User: The target is the ribonuclease P protein component from Alphaproteobacteria: MIERLKKRADFLQAARGKRAAMPGLVLQMRPHQEKDGDSPFRVGFTVTKKVGNAVVRNRAKRRLRAAAEAMLPRYGLPGRDYVVIGRAGTLSRPFALLLGDLERALAKVHGRAHLSPSDPSIPGSAVSETHPDDDRRKS

The starting nanobody, numbered sequentially along its chain, is: QLQLVESGGGLVQAGGSMRLSCAASGFTGIFAMGWHRQAPGKQRELVAKIGTAYIEYDDSVKGRFTISRDNTKNTVYLQMNSLKVEDTAVYYCAAWVVRGDKLVDYWGQGTQVTVSS

Predicted structure:
């Protein structure tokens, strides 16, 4: 069960933390200064008024909530507050890509390296014959 | 119709290496894949996972295990080097699949890895 942010002050504090903007959402994250370090992560949702009227914004929030419920049990870190922000693309982006946006945003705010070829010397997008290890270089 | 087919596993001496593979067939919407393990008397725990932009390892295997994925074949690999007796467990392939507005877990049957001293 994912604990929710409710207080405006907590949203404001998360906005002062790390941020990642993706085509379908923006993610903010702040480590909460909890002494126990085991405190559950919390998540809040907002959608800017530029996205649309209240009906449109509620639909966007529902999509963001579904994405967070799918991802944060697997990716969330204890002692963190997350705010997932809807934007113009939230409703139109296929759900799988919205999940990808959230994964990428989490990698960024957590300071993780992006997924890449196994050898740093390999050219960026042009992966050809080099792959992660197996019995041969390909499986 | 939906299958996660694991290969690899078996008996190996401490310090040795072993390679696990898991091929997903019949799936559409695979978001991420990974490996969990369950040692006797313990709970199943994440070993490694790989998504489109995120790789994670359990601290106990960092530097020794490498996860990789062939996106064209929906296949995930786990290269295990410098194996320790503590790595003895059943290793399960996992796939996380997009269904509607949900992410659903699928599991392989598991393969035994036994590390002897």
């Amino acid at each position: 069960m994912i604990e929710r942010l409710k207080k405006r002050a907590d949203f404001l504090q998360a906005a002062r933390g790390k941020r990642a903007a993706m085509p379908g959402l923006v993610l903010q994250m702040r480590p909460h200064q909890e002494k126990d370090g085991d405190s559950p992560f919390r998540v809040g949702f907002t959608v800017t008024k530029k996205v649309g009227n209240a009906v449109v914004r509620n639909r966007a929030k529902r999509r963001l909530r579904a994405a967070a419920e799918a991802m944060l049990p697997r990716y969330g870190l204890p002692g963190r507050d997350y705010v997932v922000i809807g934007r113009a693309g939230t409703l139109s982006r296929p759900f799988a890509l919205l999940l990808g946006d959230l994964e990428r945003a989490l990698a960024k705010v957590h300071g993780r390296a992006h997924l890449s070829p196994s050898d740093p010397s390999i050219p960026g997008s042009a992966v050809s014959e080099t792959h992660p290890d197996d019995d041969r270089r390909k499986s | 119709q939906l299958q996660l087919v694991e290969s690899g596993g078996g008996l190996v001496q401490a310090g040795g290496s072993m390679r696990l593979s898991c091929a997903a067939s019949g799936f559409t919407g695979i978001f991420a894949m990974g490996w969990h393990r369950q040692a006797p008397g313990k709970q199943r725990e994440l070993v490694a996972k790989i998504g489109t932009a995120y790789i994670e390892y359990d601290d106990s295997v960092k530097g020794r295990f490498t996860i990789s994925r062939d996106n064209t074949k929906n296949t995930v690999y786990l290269q295990m080097n410098s194996l320790k007796v503590e790595d003895t467990a059943v290793y399960y392939c996992a796939a996380w699949v997009v269904r509607g507005d949900k992410l659903v877990d699928y599991w392989g049957q598991g393969t035994q890895v036994t590390v002897s001293s």

Expert: The structures, and every judgment of whether binding rises, falls or holds, are computed rather than measured.

User: What does T52V+L103E do?

Expert: Computed binding goes down sharply. Binder Thr52 hydrogen-bonds to target Glu103, while binder Leu103 rests against target Ala70, Arg74 and Leu99. The variant cannot be placed reliably. Losing a hydroxyl or putting a charge on a largely nonpolar patch could each be costly, but their effects cannot be separated.

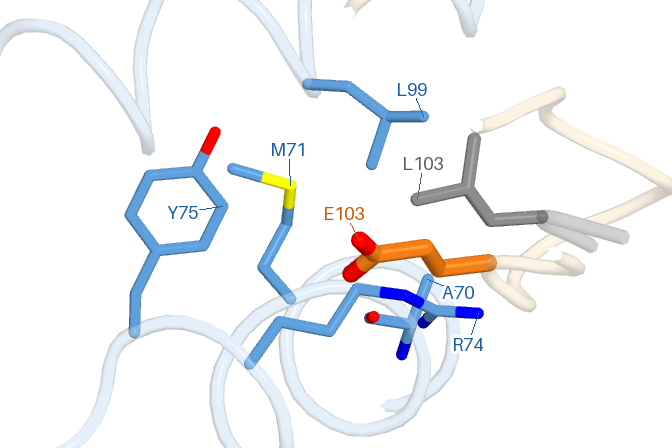
L103E is overlaid on the earlier pose near target Ala70, Arg74 and Leu99, with the old side chain gray, the new one orange and target residues blue. The close-ups each come from a single predicted structure, whose polar contacts are dashed; the text follows the consensus of the predictions, so the two can differ.

User: What about Y54I+E56D in CDR2?

Expert: This variant is predicted to bind more tightly and becomes the running best. Binder Ile54 keeps the tyrosine's contacts with target Glu103 and Ala107 but loses the rest, including a hydrogen bond to His110. Binder Glu56 only grazes target Arg74 and Arg112, whereas Asp56 forms a salt bridge with Arg112 in a shifted pose. The shorter acid may place its charge better, though this pair alone cannot assign credit.

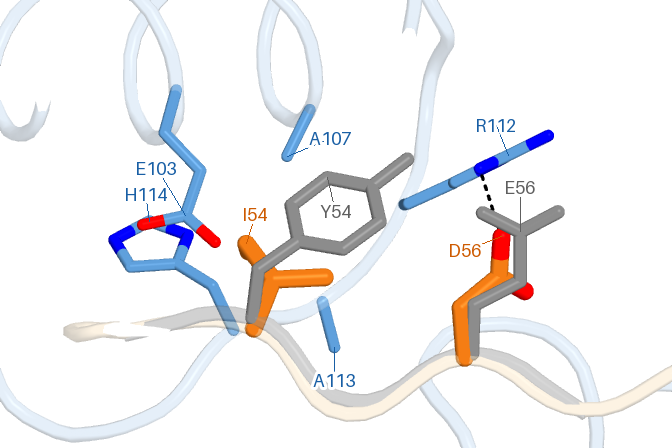
Y54I+E56D is shown near target Glu103, Ala107 and Arg112, with the old binder overlaid on the new pose.

User: And adding V98A in CDR3?

Expert: It is predicted to be advantageous and is carried forward. Binder Val98 only brushes target Phe95, Ala96 and Leu99, while Ala98 settles against the first two, perhaps because a smaller side chain lets the loop approach. As the pose adjusts, binder Asp56 gains a salt bridge to target Arg74 and a hydrogen bond to Tyr75, and binder Lys49 gives up its hold on those residues. Binder Asp101 also reaches target Arg63.

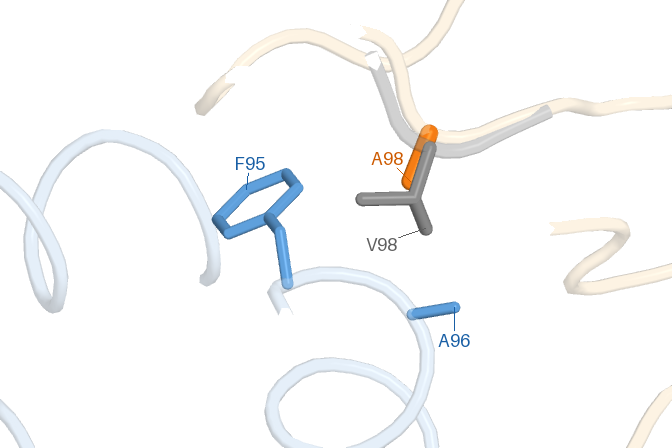
V98A is shown in the new pose beside target Phe95 and Ala96.

User: How does T52K+A98V compare?

Expert: Computed binding is about level, so the running best keeps Thr52 and Ala98. Binder Lys52 retains the backbone hydrogen bond to target Glu103 but loses the side-chain one, and binder Val98 contacts target Ala96 without Phe95. Binder Lys49 takes over again from Asp56 at target Arg74 and Tyr75, which may offset the losses. The two replacements could also be masking each other.

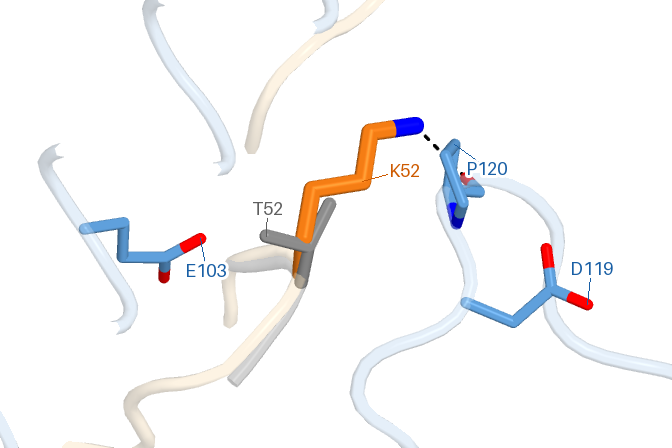
T52K is shown in the new pose with target Glu103, Asp119 and Pro120.

User: What happens with D56P?

Expert: It is predicted to be severely damaging. No dependable pose emerges, so the explanation is an inference: proline cannot reproduce the aspartate's bonds to target Arg74 and Tyr75, and its ring may also distort the binder's backbone.

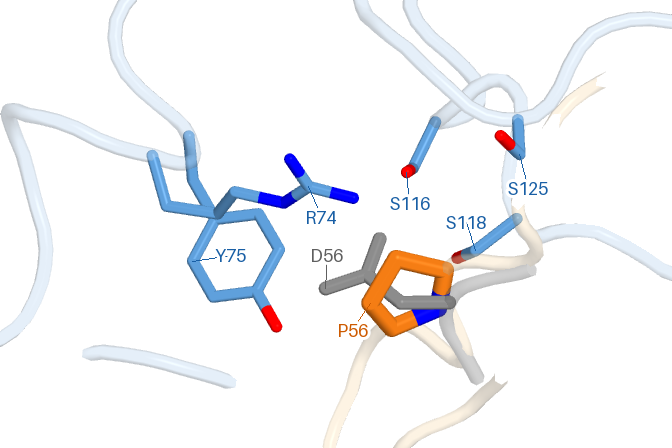
D56P is overlaid on the earlier pose near target Arg74 and Tyr75.

User: And D56Y?

Expert: This is a poorer predicted binder than the running best. Binder Tyr56 lies against target Arg74, but the salt bridge and the hydrogen bond to Tyr75 are gone. An aromatic ring beside arginine seems only a partial substitute for a carboxylate.

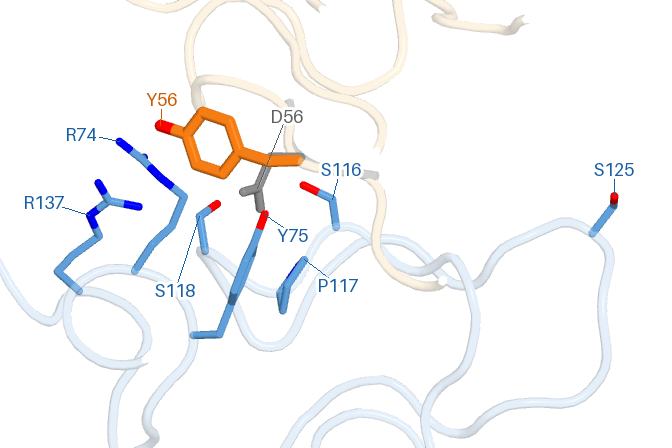
D56Y is shown with target residues including Arg74 and Tyr75.

User: What does D56G give?

Expert: Computed binding goes down a long way. With no side chain, binder Gly56 makes no lasting contact with the target. Losing the bonds to target Arg74 and Tyr75 probably matters, and extra backbone flexibility may add to the cost.

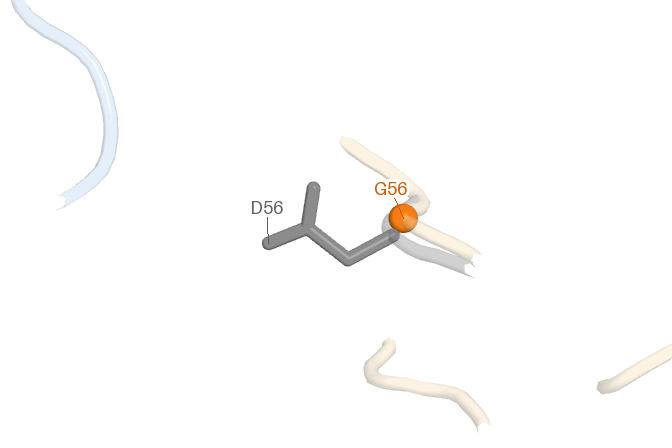
D56G is shown with the old binder overlaid on the new pose.

User: How about D56K?

Expert: The variant is predicted to bind more weakly, so Asp56 stays. Binder Lys56 hardly reaches target Arg74, and the altered pose brings binder Lys49 near that same arginine. A favorable charge pair appears to give way to repulsion.

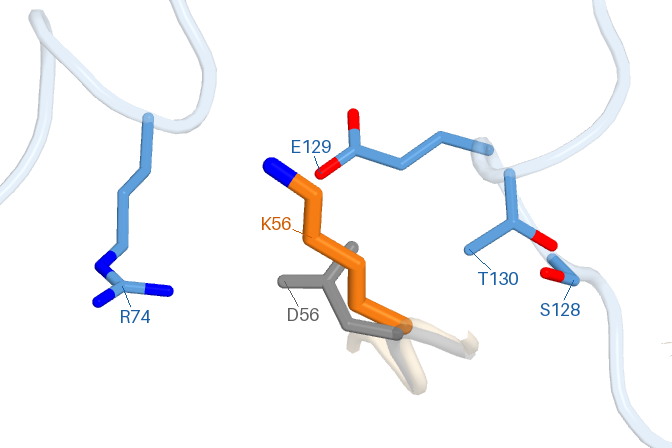
D56K is shown in the new pose with target Arg74, Ser128, Glu129 and Thr130.

User: What does L103W do in CDR3?

Expert: It makes a far poorer predicted binder. Binder Leu103 sits against target Ala70 and Leu99, whereas Trp103, in a different pose, meets target Tyr75, Leu77, Leu106, Ala107, His110 and Arg112. The bulky ring may not fit the leucine's site, and its new contacts apparently do not repay the rearrangement.

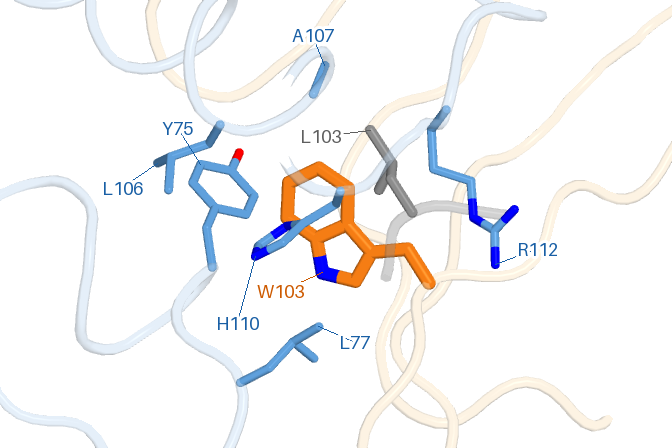
L103W is shown in the new pose with target residues including Tyr75, Leu106, His110 and Arg112.

User: And Y57R in CDR2?

Expert: It is predicted to be tolerated, with no clear gain, and is not kept. Neither tyrosine nor arginine at binder position 57 touches the target consistently, which probably explains the indifference.

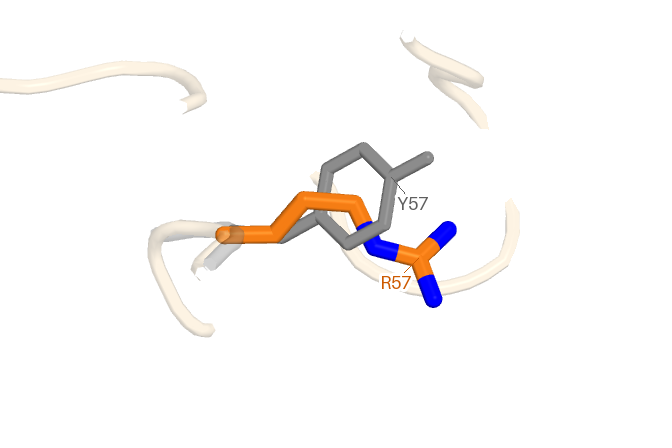
Y57R is shown with the old binder overlaid on the new pose.

User: How does F31L in CDR1 fare?

Expert: Computed binding goes down. Binder Phe31 covers target Met71, Leu99, Gly100 and Glu103, but Leu31 reaches only Leu99. The pose moves, and binder Asp56 loses its bonds to target Arg74 and Tyr75, although binder Asp105 picks up a salt bridge to that arginine. Leucine seems too small to cover this surface as a flat ring does.

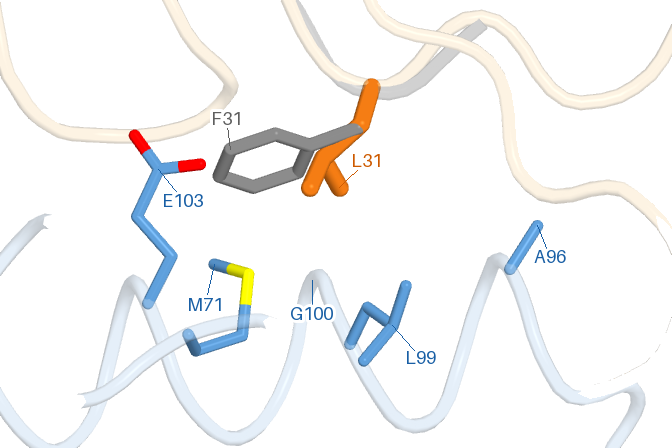
F31L is shown in the new pose with target Met71, Ala96, Leu99, Gly100 and Glu103.

User: And F31Y?

Expert: This variant is a better predicted binder and becomes the running best. Binder Tyr31 keeps the ring's contacts with target Met71, Leu99 and Glu103, trades Gly100 for Ala96, and adds a hydrogen bond to Glu103. Binder Asp56 also nestles against target Arg74. Tyrosine plausibly suits a nonpolar patch with an acid at its edge.

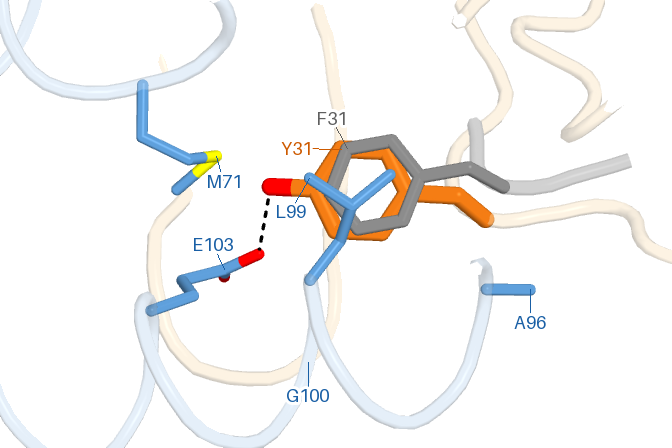
F31Y is shown with target Met71, Ala96, Leu99, Gly100 and Glu103.

User: What about K49D in CDR2?

Expert: It is predicted to bind far more weakly. Binder Lys49 only skims target Tyr75 in the running best, and the variant has no reliable pose, so the contacts do not explain the size of the loss.

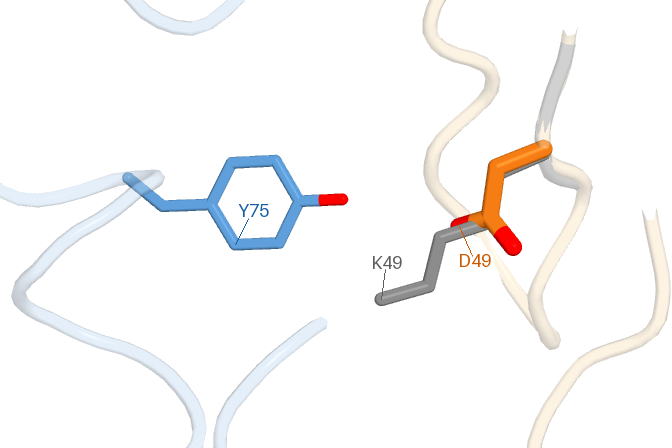
K49D is overlaid on the earlier pose beside target Tyr75.

User: What comes of I54V+D56F?

Expert: The pair is predicted to be very damaging. Binder Val54 keeps the backbone hydrogen bond and packing with target Glu103, but exchanges Tyr75 for Leu115. Binder Phe56 finds no stable partner, giving up target Arg74 and Tyr75. The other replacements of Asp56 make its loss the likelier cause, though valine may contribute.

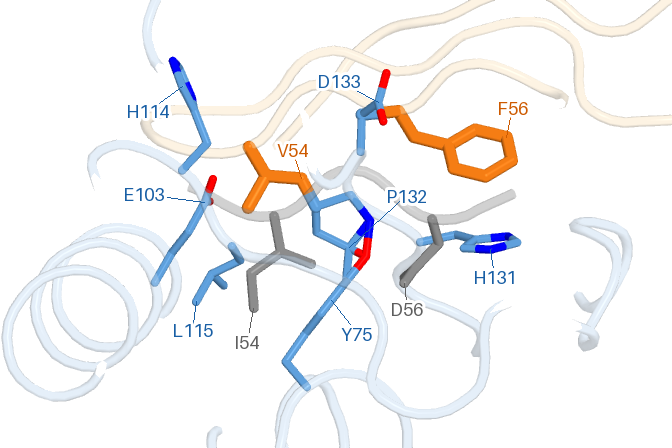
I54V+D56F is shown with target residues including Tyr75, Glu103 and Leu115.

User: And I54Y?

Expert: Computed binding is essentially unchanged, so Ile54 remains. In a different pose, binder Tyr54 keeps the isoleucine's contacts with target Tyr75 and Glu103, and adds Ala107, Arg112 and a hydrogen bond to His110. Those additions bring no evident benefit. This hints that E56D drives the gain from Y54I+E56D, although the surrounding sequence now differs.

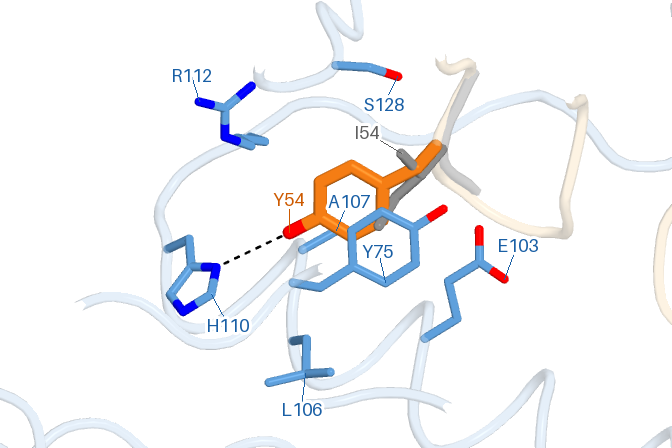
I54Y is shown in the new pose with target residues including Tyr75, Glu103, Ala107, His110 and Arg112.

User: Which design ranks highest overall?

Expert: The variant carrying F31Y+Y54I+E56D+V98A, which is predicted to bind much more tightly than the start and has a confidently modelled interface. Its sequence is: QLQLVESGGGLVQAGGSMRLSCAASGFTGIYAMGWHRQAPGKQRELVAKIGTAIIDYDDSVKGRFTISRDNTKNTVYLQMNSLKVEDTAVYYCAAWVARGDKLVDYWGQGTQVTVSS

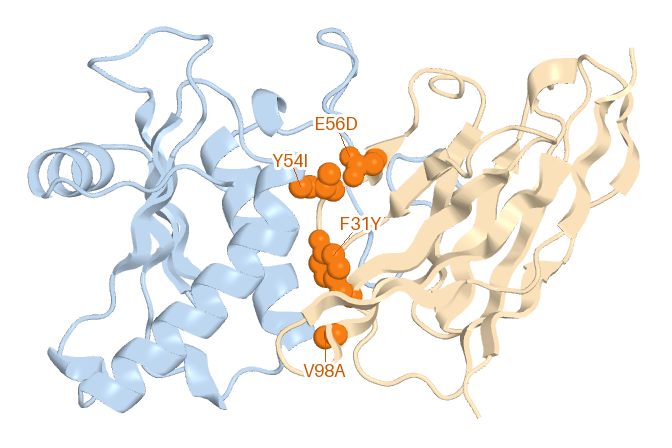
The final complex shows the target in pale blue and the binder in pale orange, with side chains that differ from the start as orange spheres.

User: What does this target want from a binder?

Expert: The predictions favor surrounding target Glu103 with hydrogen bonds, from the backbone of binder Thr52, Ala53 and Ile54 and from Tyr31, whose ring also covers target Met71, Ala96 and Leu99. At binder position 56 they favor a short acid, aspartate, facing target Arg74 and Tyr75. In CDR3 they favor a small residue at 98 against target Phe95 and Ala96, and a moderately sized nonpolar one, leucine, at binder 103 against target Leu99. Binder Asp101 forms a salt bridge with target Arg63, though no variant tests it.

There is latitude at binder position 54 for isoleucine or tyrosine, and at 57 for tyrosine or arginine. The predictions argue against losing Asp56, shrinking the ring at 31 to leucine, reversing the charge of Lys49, putting tryptophan at binder 103, or combining valine at 52 with glutamate at 103.